# Antibody Fv mutants against 2-phospho-L-lactate guanylyltransferase

Target, 2-phospho-L-lactate guanylyltransferase: MQATAYTYDPATRSGSVLLDDGTPLPFDAEAFDAGGLRLLRPGQRVRIETETETGTENGAETGTGAEGGRRRVTLVTLQTF

Starting Fv, with heavy chain (HC) and light chain (LC) each numbered sequentially: VH: QVQLKESGPGLVAPSQSLSITCTVSGFSDDDYFDHWVRQPPGKGLEWLGMMFDDGTTFYNSALKSRLSISKDNSKSQVFLKMNSLQTDDTAMYYCASSESEELLTLLYWGQGTSVTVSS VL: DIVMTQSPSSLAMSVGQKVTMNCKSSQSLFLSNEKKNFLAWYQQKPGQSPKLLIYFASTRESGVPDRFIGSGSGTDFTLTISSVEAEDLADYFCQQIFQASLTFGGGTKVEIK

Structure prediction before any mutation:
């Protein structure tokens, strides 16, 4: 899926992307390194891959039913056309 | 030094469109992200939208259907268009820019241009 | 959208007094892999454009006096002016820069009596 680079820290090789609806997704060094980029600039269009994390705890106090899956970025790489 | 200056129509009739130009100077070829913010008289700040270097835009979700941000890189100009104006769109309109590669704070601000929507 | 709530809406202080104002977000502004809170504070003096004071909740922008102190984490943030000066007469706004829309708080008006 496509996203926009939002933040990037070259010391940690981690950051965040914005989805087209403005929702941020963080990425770690593993996801960045898998993409083969040397650096990432805020505003750059990228391709990301995600997976749904299993075992994510639910909402707590006001009830049950926090979504069971948070998206985890597994790849940040060049936009493919 | 970085300078931003808004230029707008001043007075606009209801149901018409607003067009405001932000002229940007003092930037080199660095990454700067352009934002628009408005402030109704005596009220707080409302973020309208932003545009990244590649032209990707994000808009205030409540106003998205009426907003368009565009730019002309050759003239260092950024444009705000807002359709279907009503009297509650009366505000000071600011352009602002971030300089930080790691941060989208509104570091540079224009002086604003006043827009009144009135019959 | 993330709702930003500032309190109080206004206050009046004498020169030399400590000013404290609060900003609360409807969800956490902490981005775990950055280990930072994506909150900024702005000052707007009468008749002027806003000016960035603080980013990442607690980092002062260059040229901002030491009396401006940002603190807090997650959903609860504070701007403190340790000893207010006459020139600090302004409206103060927080803004979340965690996600688009980049929403502002309603502001706190600081008056000098």
């Amino acid at each position: 899926m496509q996203a926009t680079a939002y933040t990037y820290d070259p010391a940690t090789r981690s950051g965040s992307v914005l989805l087209d609806d403005g929702t941020p997704l963080p990425f770690d060094a593993e996801a960045f390194d898998a993409g083969g980029l040397r650096l990432l600039r805020p505003g750059q269009r990228v391709r990301i891959e995600t997976e749904t994390e299993t075992g994510t705890e639910n909402g707590a106090e006001t009830g049950t039913g926090a979504e069971g899956g948070r998206r985890r970025v597994t790849l940040v790489t060049l936009q493919t056309f | 030094q970085v300078q931003l200056k808004e230029s707008g129509p001043g007075l606009v009739a209801p149901s018409q469109s607003l067009s405001i130009t932000c002229t940007v100077s003092g930037f080199s070829d660095d990454d700067y992200f352009d934002h628009w913010v408005r402030q109704p008289p005596g009220k707080g700040l409302e973020w309208l939208g932003m545009m990244f270097d590649d032209g990707t835009t994000f808009y205030n979700s409540a106003l998205k259907s009426r907003l368009s941000i565009s730019k002309d890189n050759s003239k260092s100009q950024v444009f705000l268009k807002m359709n279907s104006l009503q009297t509650d769109d009366t505000a000071m309109y600011y352009c602002a820019s971030s300089e930080s590669e790691e941060l989208l704070t509104l570091l540079y601000w224009g002086q604003g241009t006043s827009v009144t929507v009135s019959s | 959208d993330i709702v930003m709530t500032q309190s109080p809406s206004s206050l009046a202080m004498s020169v030399g007094q400590k000013v404290t104002m609060n900003c609360k977000s409807s969800q956490s502004l902490f981005l775990s892999n950055e280990k930072k809170n994506f909150l900024a504070w702005y000052q707007q003096k009468p008749g002027q454009s806003p000016k960035l004071l603080i980013y990442f909740a607690s980092t002062r922008e260059s040229g901002v006096p030491d009396r401006f102190i940002g603190s807090g984490s997650g959903t609860d943030f504070t701007l403190t002016i340790s000893s207010v000066e006459a020139e600090d007469l302004a409206d103060y706004f927080c803004q979340q820069i965690f996600q688009a829309s980049l929403t502002f708080g309603g502001g706190t008006k600081v008056e000098i009596k």

All structures and binding outcomes here are predictions from modeled interfaces, not measurements.

## The light-chain loops and CDR-H2

The first mutant is LC N33V/A100Y. In the starting design, the initial lead, LC N33 of CDR-L1 hydrogen-bonds to the backbone of target G15 and F27 and lies against target P26. LC A100 of CDR-L3 makes a main-chain hydrogen bond with target G22. The mutant is predicted to bind far less strongly than the lead and is dropped. It has no reliable pose from which to read contacts. Valine cannot supply the amide's hydrogen bonds and tyrosine may be too bulky, but either change could be responsible.

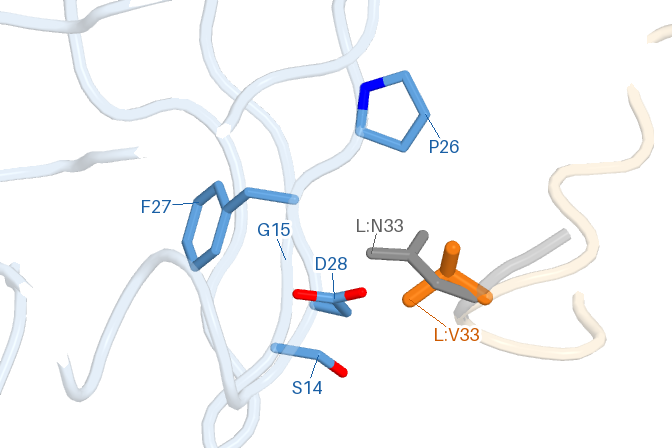
LC N33V overlaid on the earlier pose near target G15, P26 and F27, with the old side chain gray, the new one orange and target residues blue. Here and below, any dashes link polar atoms that lie close in one sampled model; some don't hold up in repeat predictions, and the text doesn't count them.

Next comes HC F58L/LC L102M. HC F58, in CDR-H2, covers target T4, L18, D20 and G22, while LC L102 only grazes target Y6. Once these mutations are introduced, the predicted interaction is about unchanged, and the lead stays. HC L58 just skims the target and LC M102 makes no stable contact. Elsewhere some packing is lost, but HC D54 gains a salt bridge to target R45 and HC L103 reaches target Y6, which may compensate.

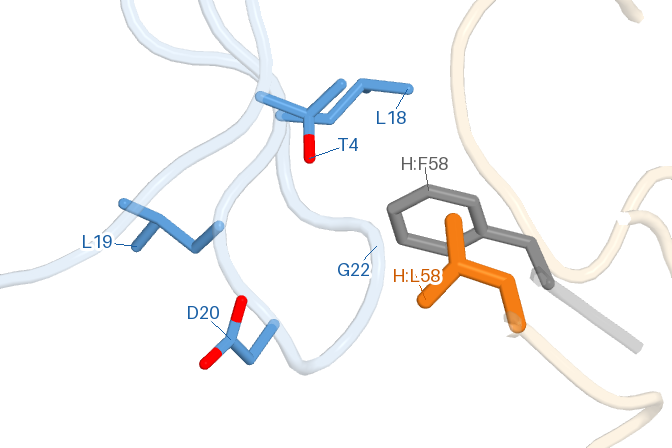
HC F58L beside target T4, L18, D20 and G22.

In HC F52R/LC I97L, the original HC F52 of CDR-H2 rests on target T4, L18 and G43, and LC I97 of CDR-L3 hydrogen-bonds through its backbone to target Y6. This binder is predicted to underperform the current lead by a wide margin and is set aside. The model finds no dependable pose. Putting a charge on a largely nonpolar patch is a plausible cause, although the LC mutation cannot be cleared.

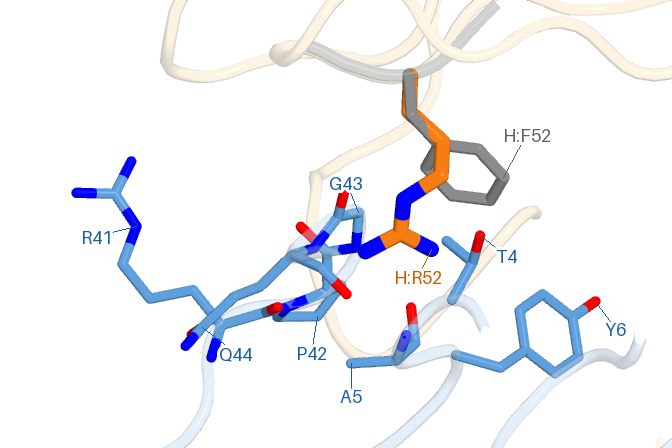
HC F52R overlaid on the earlier pose near target T4, Y6, P42 and G43.

## CDR-L3 and the target's R41–R45 stretch

LC A100L enlarges the alanine whose backbone pairs with target G22. The mutant is predicted to bind more strongly and becomes the current lead. Leucine keeps the main-chain bond and reaches target L18, so added hydrophobic burial is a likely contributor. The surroundings shift too: HC D54 forms a salt bridge with target R45 and HC L103 meets target Y6, while HC F58, HC F33 and LC L31 ease off target L18, P42 and P26, respectively.

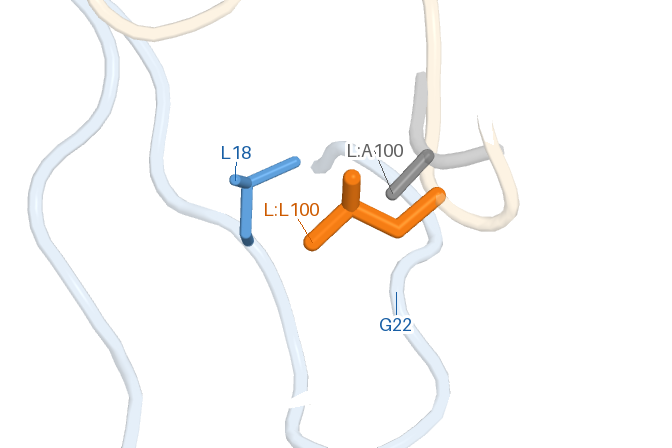
LC A100L with target L18 and G22.

HC D54T/LC I97Y replaces the CDR-H2 aspartate now paired with target R45 and the isoleucine whose backbone binds target Y6. With these mutations, the modeled interaction strengthens, and both are carried forward. HC T54 gives up the salt bridge to sit against target G43 and hydrogen-bond to its backbone. HC F33 and F52 now contact target P42, and HC D53 forms a salt bridge with target R41. LC Y97 simply keeps the backbone bond. A closer fit of CDR-H2 may explain the gain, though this pair alone cannot assign it.

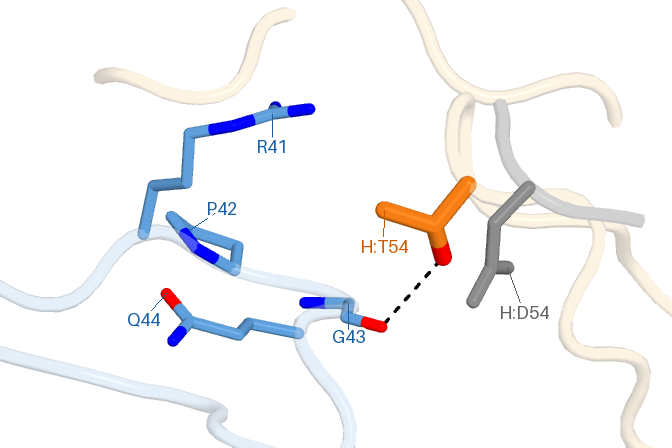
HC D54T near target R41, P42, G43 and Q44, with the old binder overlaid on the new pose.

LC Y97I restores isoleucine at the position that meets target Y6 through its main chain. This binder roughly matches the current lead in predicted affinity, so the lead keeps Y97. The backbone bond persists with either side chain. Because this mutant retains HC T54, it points to HC D54T as the source of the preceding gain.

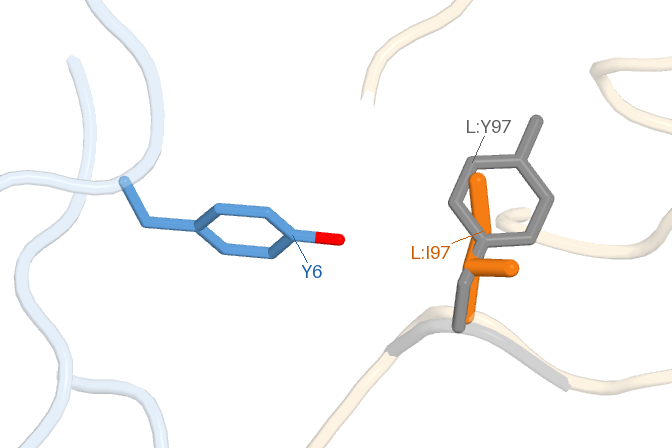
LC Y97I next to target Y6.

HC D53A/LC L100V shortens the aspartate paired with target R41 and the leucine lying on target L18. The mutant is predicted to bind about as strongly as the current lead, which stays. HC A53 hardly reaches target R41, but HC T54 now leans on that arginine. LC V100 keeps the bond to target G22 and loses the L18 contact. The salt bridge appears dispensable, and the contacts do not explain why losing the leucine's packing costs so little here.

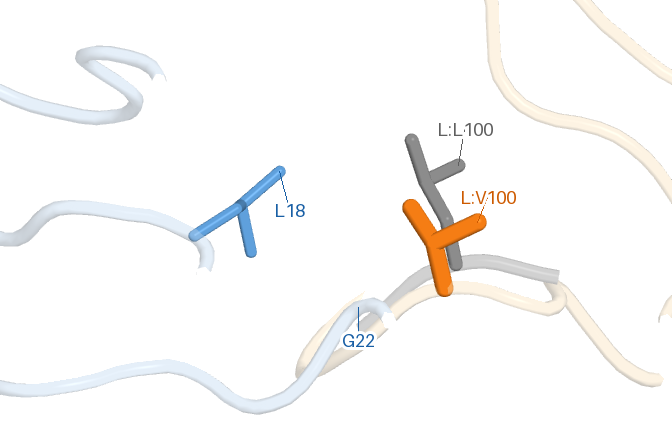
LC L100V with target L18 and G22.

HC F52N changes only the ring that spans target T4, L18, P42 and G43. Once it is introduced, the predicted interaction weakens sharply, and the lead keeps its phenylalanine. HC N52 hydrogen-bonds to the target G43 backbone, but the ring's packing is gone and HC T54 loses its own hold on G43. A small polar group apparently cannot replace this broad nonpolar cover, which is consistent with the mutant carrying HC F52R.

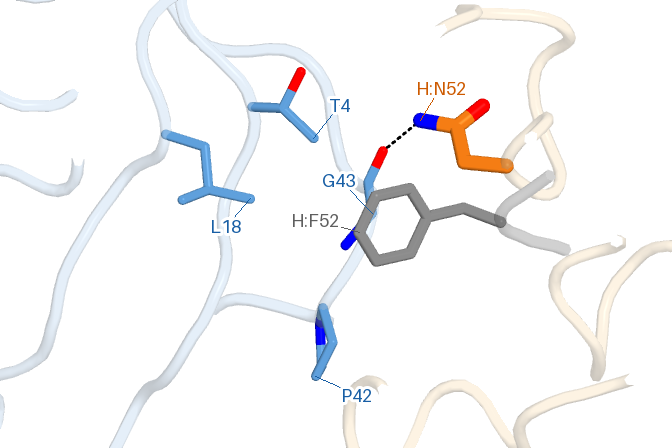
HC F52N among target T4, L18, P42 and G43.

HC T54Q lengthens the residue that touches target G43 and hydrogen-bonds to its backbone. This binder is expected to match the current lead, and threonine stays. Glutamine still lies against target G43 but bonds to the backbone of target P42 instead. The site seems to accept neutral polar side chains of different lengths that both pack and reach the main chain.

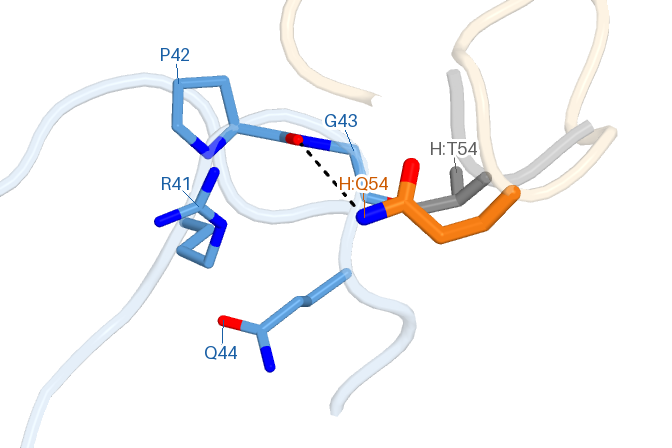
HC T54Q along target R41, P42, G43 and Q44.

HC D53Y/LC L100K again alters the partners of target R41 and target L18. The mutant is predicted to bind far less strongly than the current lead and is not kept. HC Y53 lies against target R41 and hydrogen-bonds to it. LC K100 retains the target L18 and G22 contacts and adds packing and a hydrogen bond to target Y6, while HC L103 loses target Y6 and T7. Despite the added contacts, partly burying a lysine or accommodating a tyrosine may be costly, and the two effects are not separated.

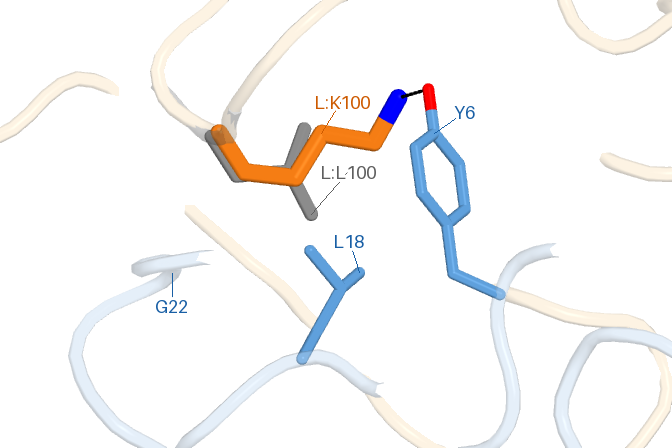
LC L100K with target Y6, L18 and G22.

## CDR-L1 and the heavy-chain loops

In HC D53S/LC L31M, the aspartate being replaced pairs with target R41, and the CDR-L1 leucine only brushes target T7 and S16. With both introduced, the predicted interaction strengthens, and this mutant becomes the current lead. LC M31 settles on target Y6 and P24. HC S53 has little contact of its own, HC T54 picks up target R41, and HC L103 leaves target Y6. Flexible methionine reaching the aromatic and proline rings is a reasonable explanation, but neither mutation is tested alone.

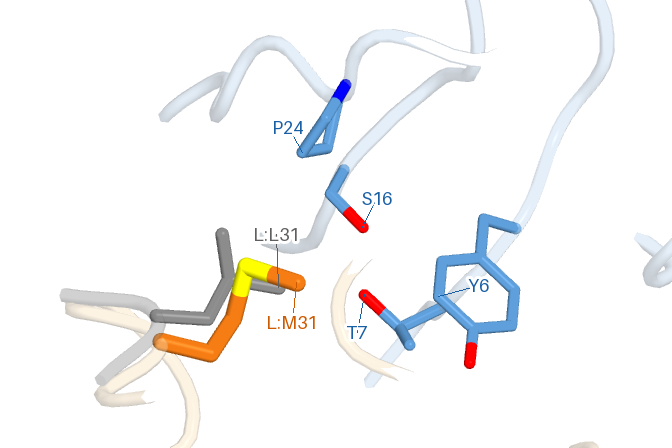
LC L31M among target Y6, T7, S16 and P24.

LC N33S/E34D shortens neighboring CDR-L1 residues. LC N33 hydrogen-bonds to the backbone of target G15 and F27, and LC E34 both touches and hydrogen-bonds to target T7. The binder performs about like the current lead in the prediction and does not replace it. Serine keeps the target G15 bond, loses the F27 bond and touches target P26. Aspartate preserves the target T7 contacts, and LC M31 adds target S16. Shorter polar groups seem sufficient here.

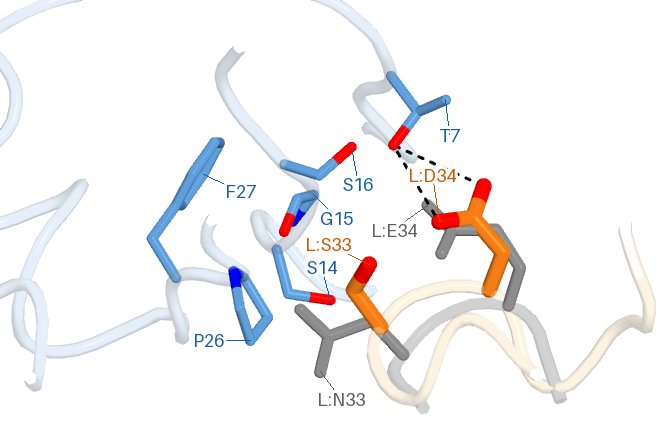
LC N33S/E34D facing target T7, G15, P26 and F27.

HC T56V/L106M follows. HC T56 of CDR-H2 lies on target T4 and hydrogen-bonds to the target G43 backbone, whereas HC L106 of CDR-H3 has no lasting target contact. The mutant is predicted to bind about as strongly as the current lead, which is retained. Valine, lacking the hydroxyl, rests against target R45 instead, and HC M106 remains uninvolved. HC L103 regains target Y6 as HC T54 releases target R41, so the changes may roughly cancel.

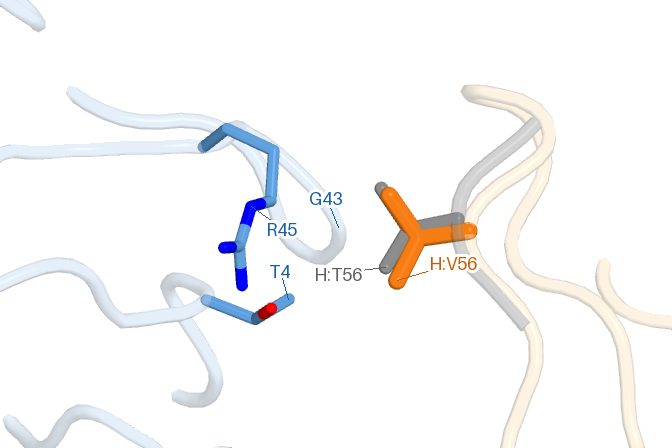
HC T56V near target T4, G43 and R45.

HC E99I/LC E34D pairs a CDR-H3 glutamate that makes no consistent target contact with the glutamate bonded to target T7. The modeled interaction persists essentially unaltered, and neither mutation is adopted. HC I99 also stays out of contact, and LC D34 again holds target T7. LC M31 gains target S16 while HC T54 loses target R41. Either acid appears to serve at LC 34.

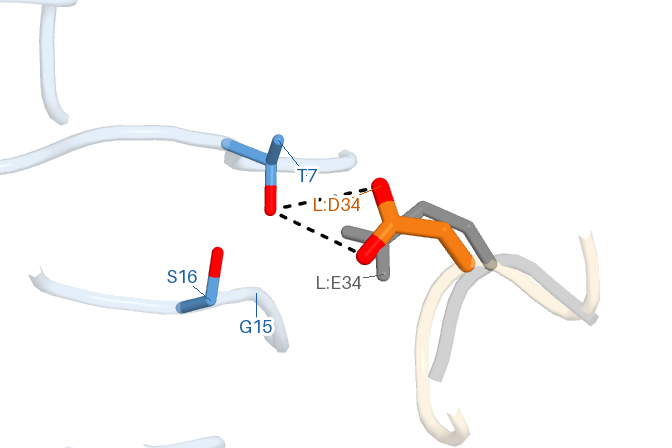
LC E34D with target T7, G15 and S16.

In HC T54S/L104E, the original threonine contacts target R41 and G43, and the CDR-H3 leucine rests on target Y6. This binder is predicted to underperform the current lead and is dropped. HC S54 keeps the hydrogen bond to the target G43 backbone but loses the packing, presumably for lack of a methyl group. HC E104 still touches target Y6, though a carboxylate probably suits that ring poorly. LC F38 also loses target Y6, and LC E34 no longer packs against target T7. Either mutation could account for the decline.

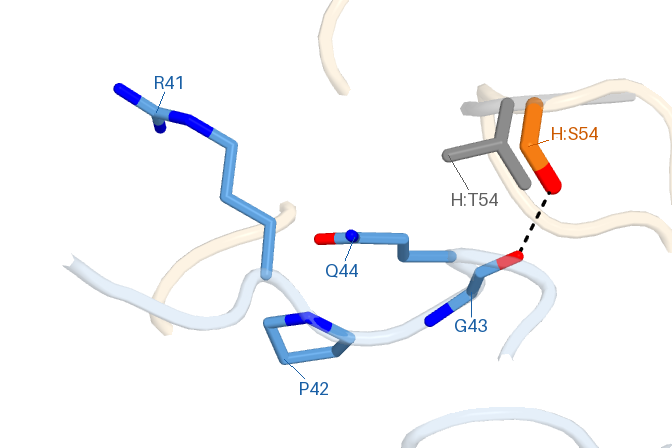
HC T54S along target R41, P42, G43 and Q44.

LC N33S on its own replaces the amide bonded to the backbone of target G15 and F27. The mutant is predicted to bind about as strongly as the current lead, so asparagine stays. Serine holds target G15 but not F27, and LC M31 again reaches target S16. The F27 bond therefore seems expendable while a polar link to G15 remains.

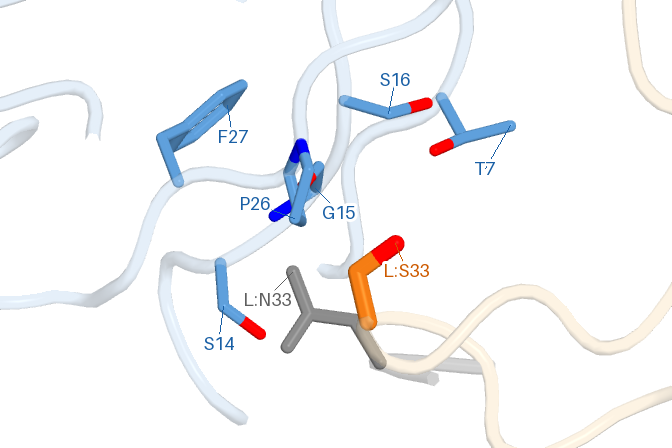
LC N33S near target G15, S16, P26 and F27.

## The assembled interface

The best design overall carries HC D53S/D54T and LC L31M/I97Y/A100L. It is predicted to bind far more strongly than the starting Fv, and its interface is modeled with confidence.

Final sequence: VH: QVQLKESGPGLVAPSQSLSITCTVSGFSDDDYFDHWVRQPPGKGLEWLGMMFSTGTTFYNSALKSRLSISKDNSKSQVFLKMNSLQTDDTAMYYCASSESEELLTLLYWGQGTSVTVSS VL: DIVMTQSPSSLAMSVGQKVTMNCKSSQSLFMSNEKKNFLAWYQQKPGQSPKLLIYFASTRESGVPDRFIGSGSGTDFTLTISSVEAEDLADYFCQQYFQLSLTFGGGTKVEIK

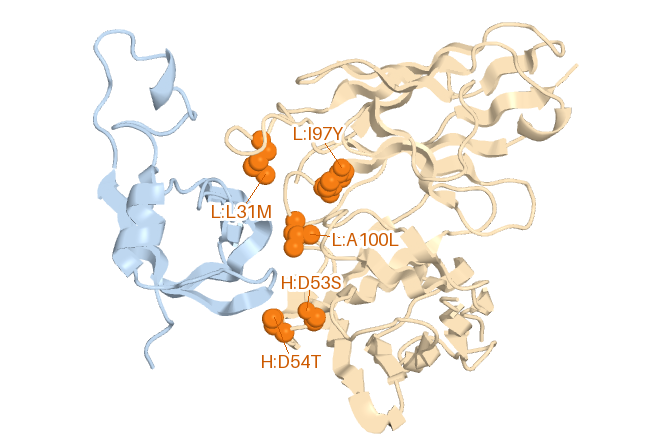
The final complex, with the target pale blue, the binder pale orange and side chains that differ from the start as orange spheres.

## What this target wants from a binder

The predictions favor nonpolar cover over the target's strands. The clearest case is the aromatic HC F52, spanning target T4, L18, P42 and G43. Leucine at LC 100 adds cover on target L18 and is preferred to alanine, although valine is tolerated in a double mutant. The best design also surrounds target Y6 and P24 with hydrophobic side chains from HC L104 and LC M31, F38 and F98.

Around this cover, the predictions favor neutral polar groups that reach the target backbone: threonine or glutamine at HC 54 beside target P42 and G43, and asparagine or serine at LC 33 beside target G15. Either glutamate or aspartate at LC 34 serves target T7. LC 97 and LC 100 supply main-chain bonds to target Y6 and G22. Salt bridges to target R41 and R45 appear unnecessary, and a small residue suffices at HC 53.

The main thing to avoid is trading the HC F52 ring for a polar side chain. More tentatively, since each appears only alongside another mutation, the predictions disfavor charge at HC 52, HC 104 or LC 100, tyrosine at HC 53 or LC 100, serine at HC 54 and valine at LC 33.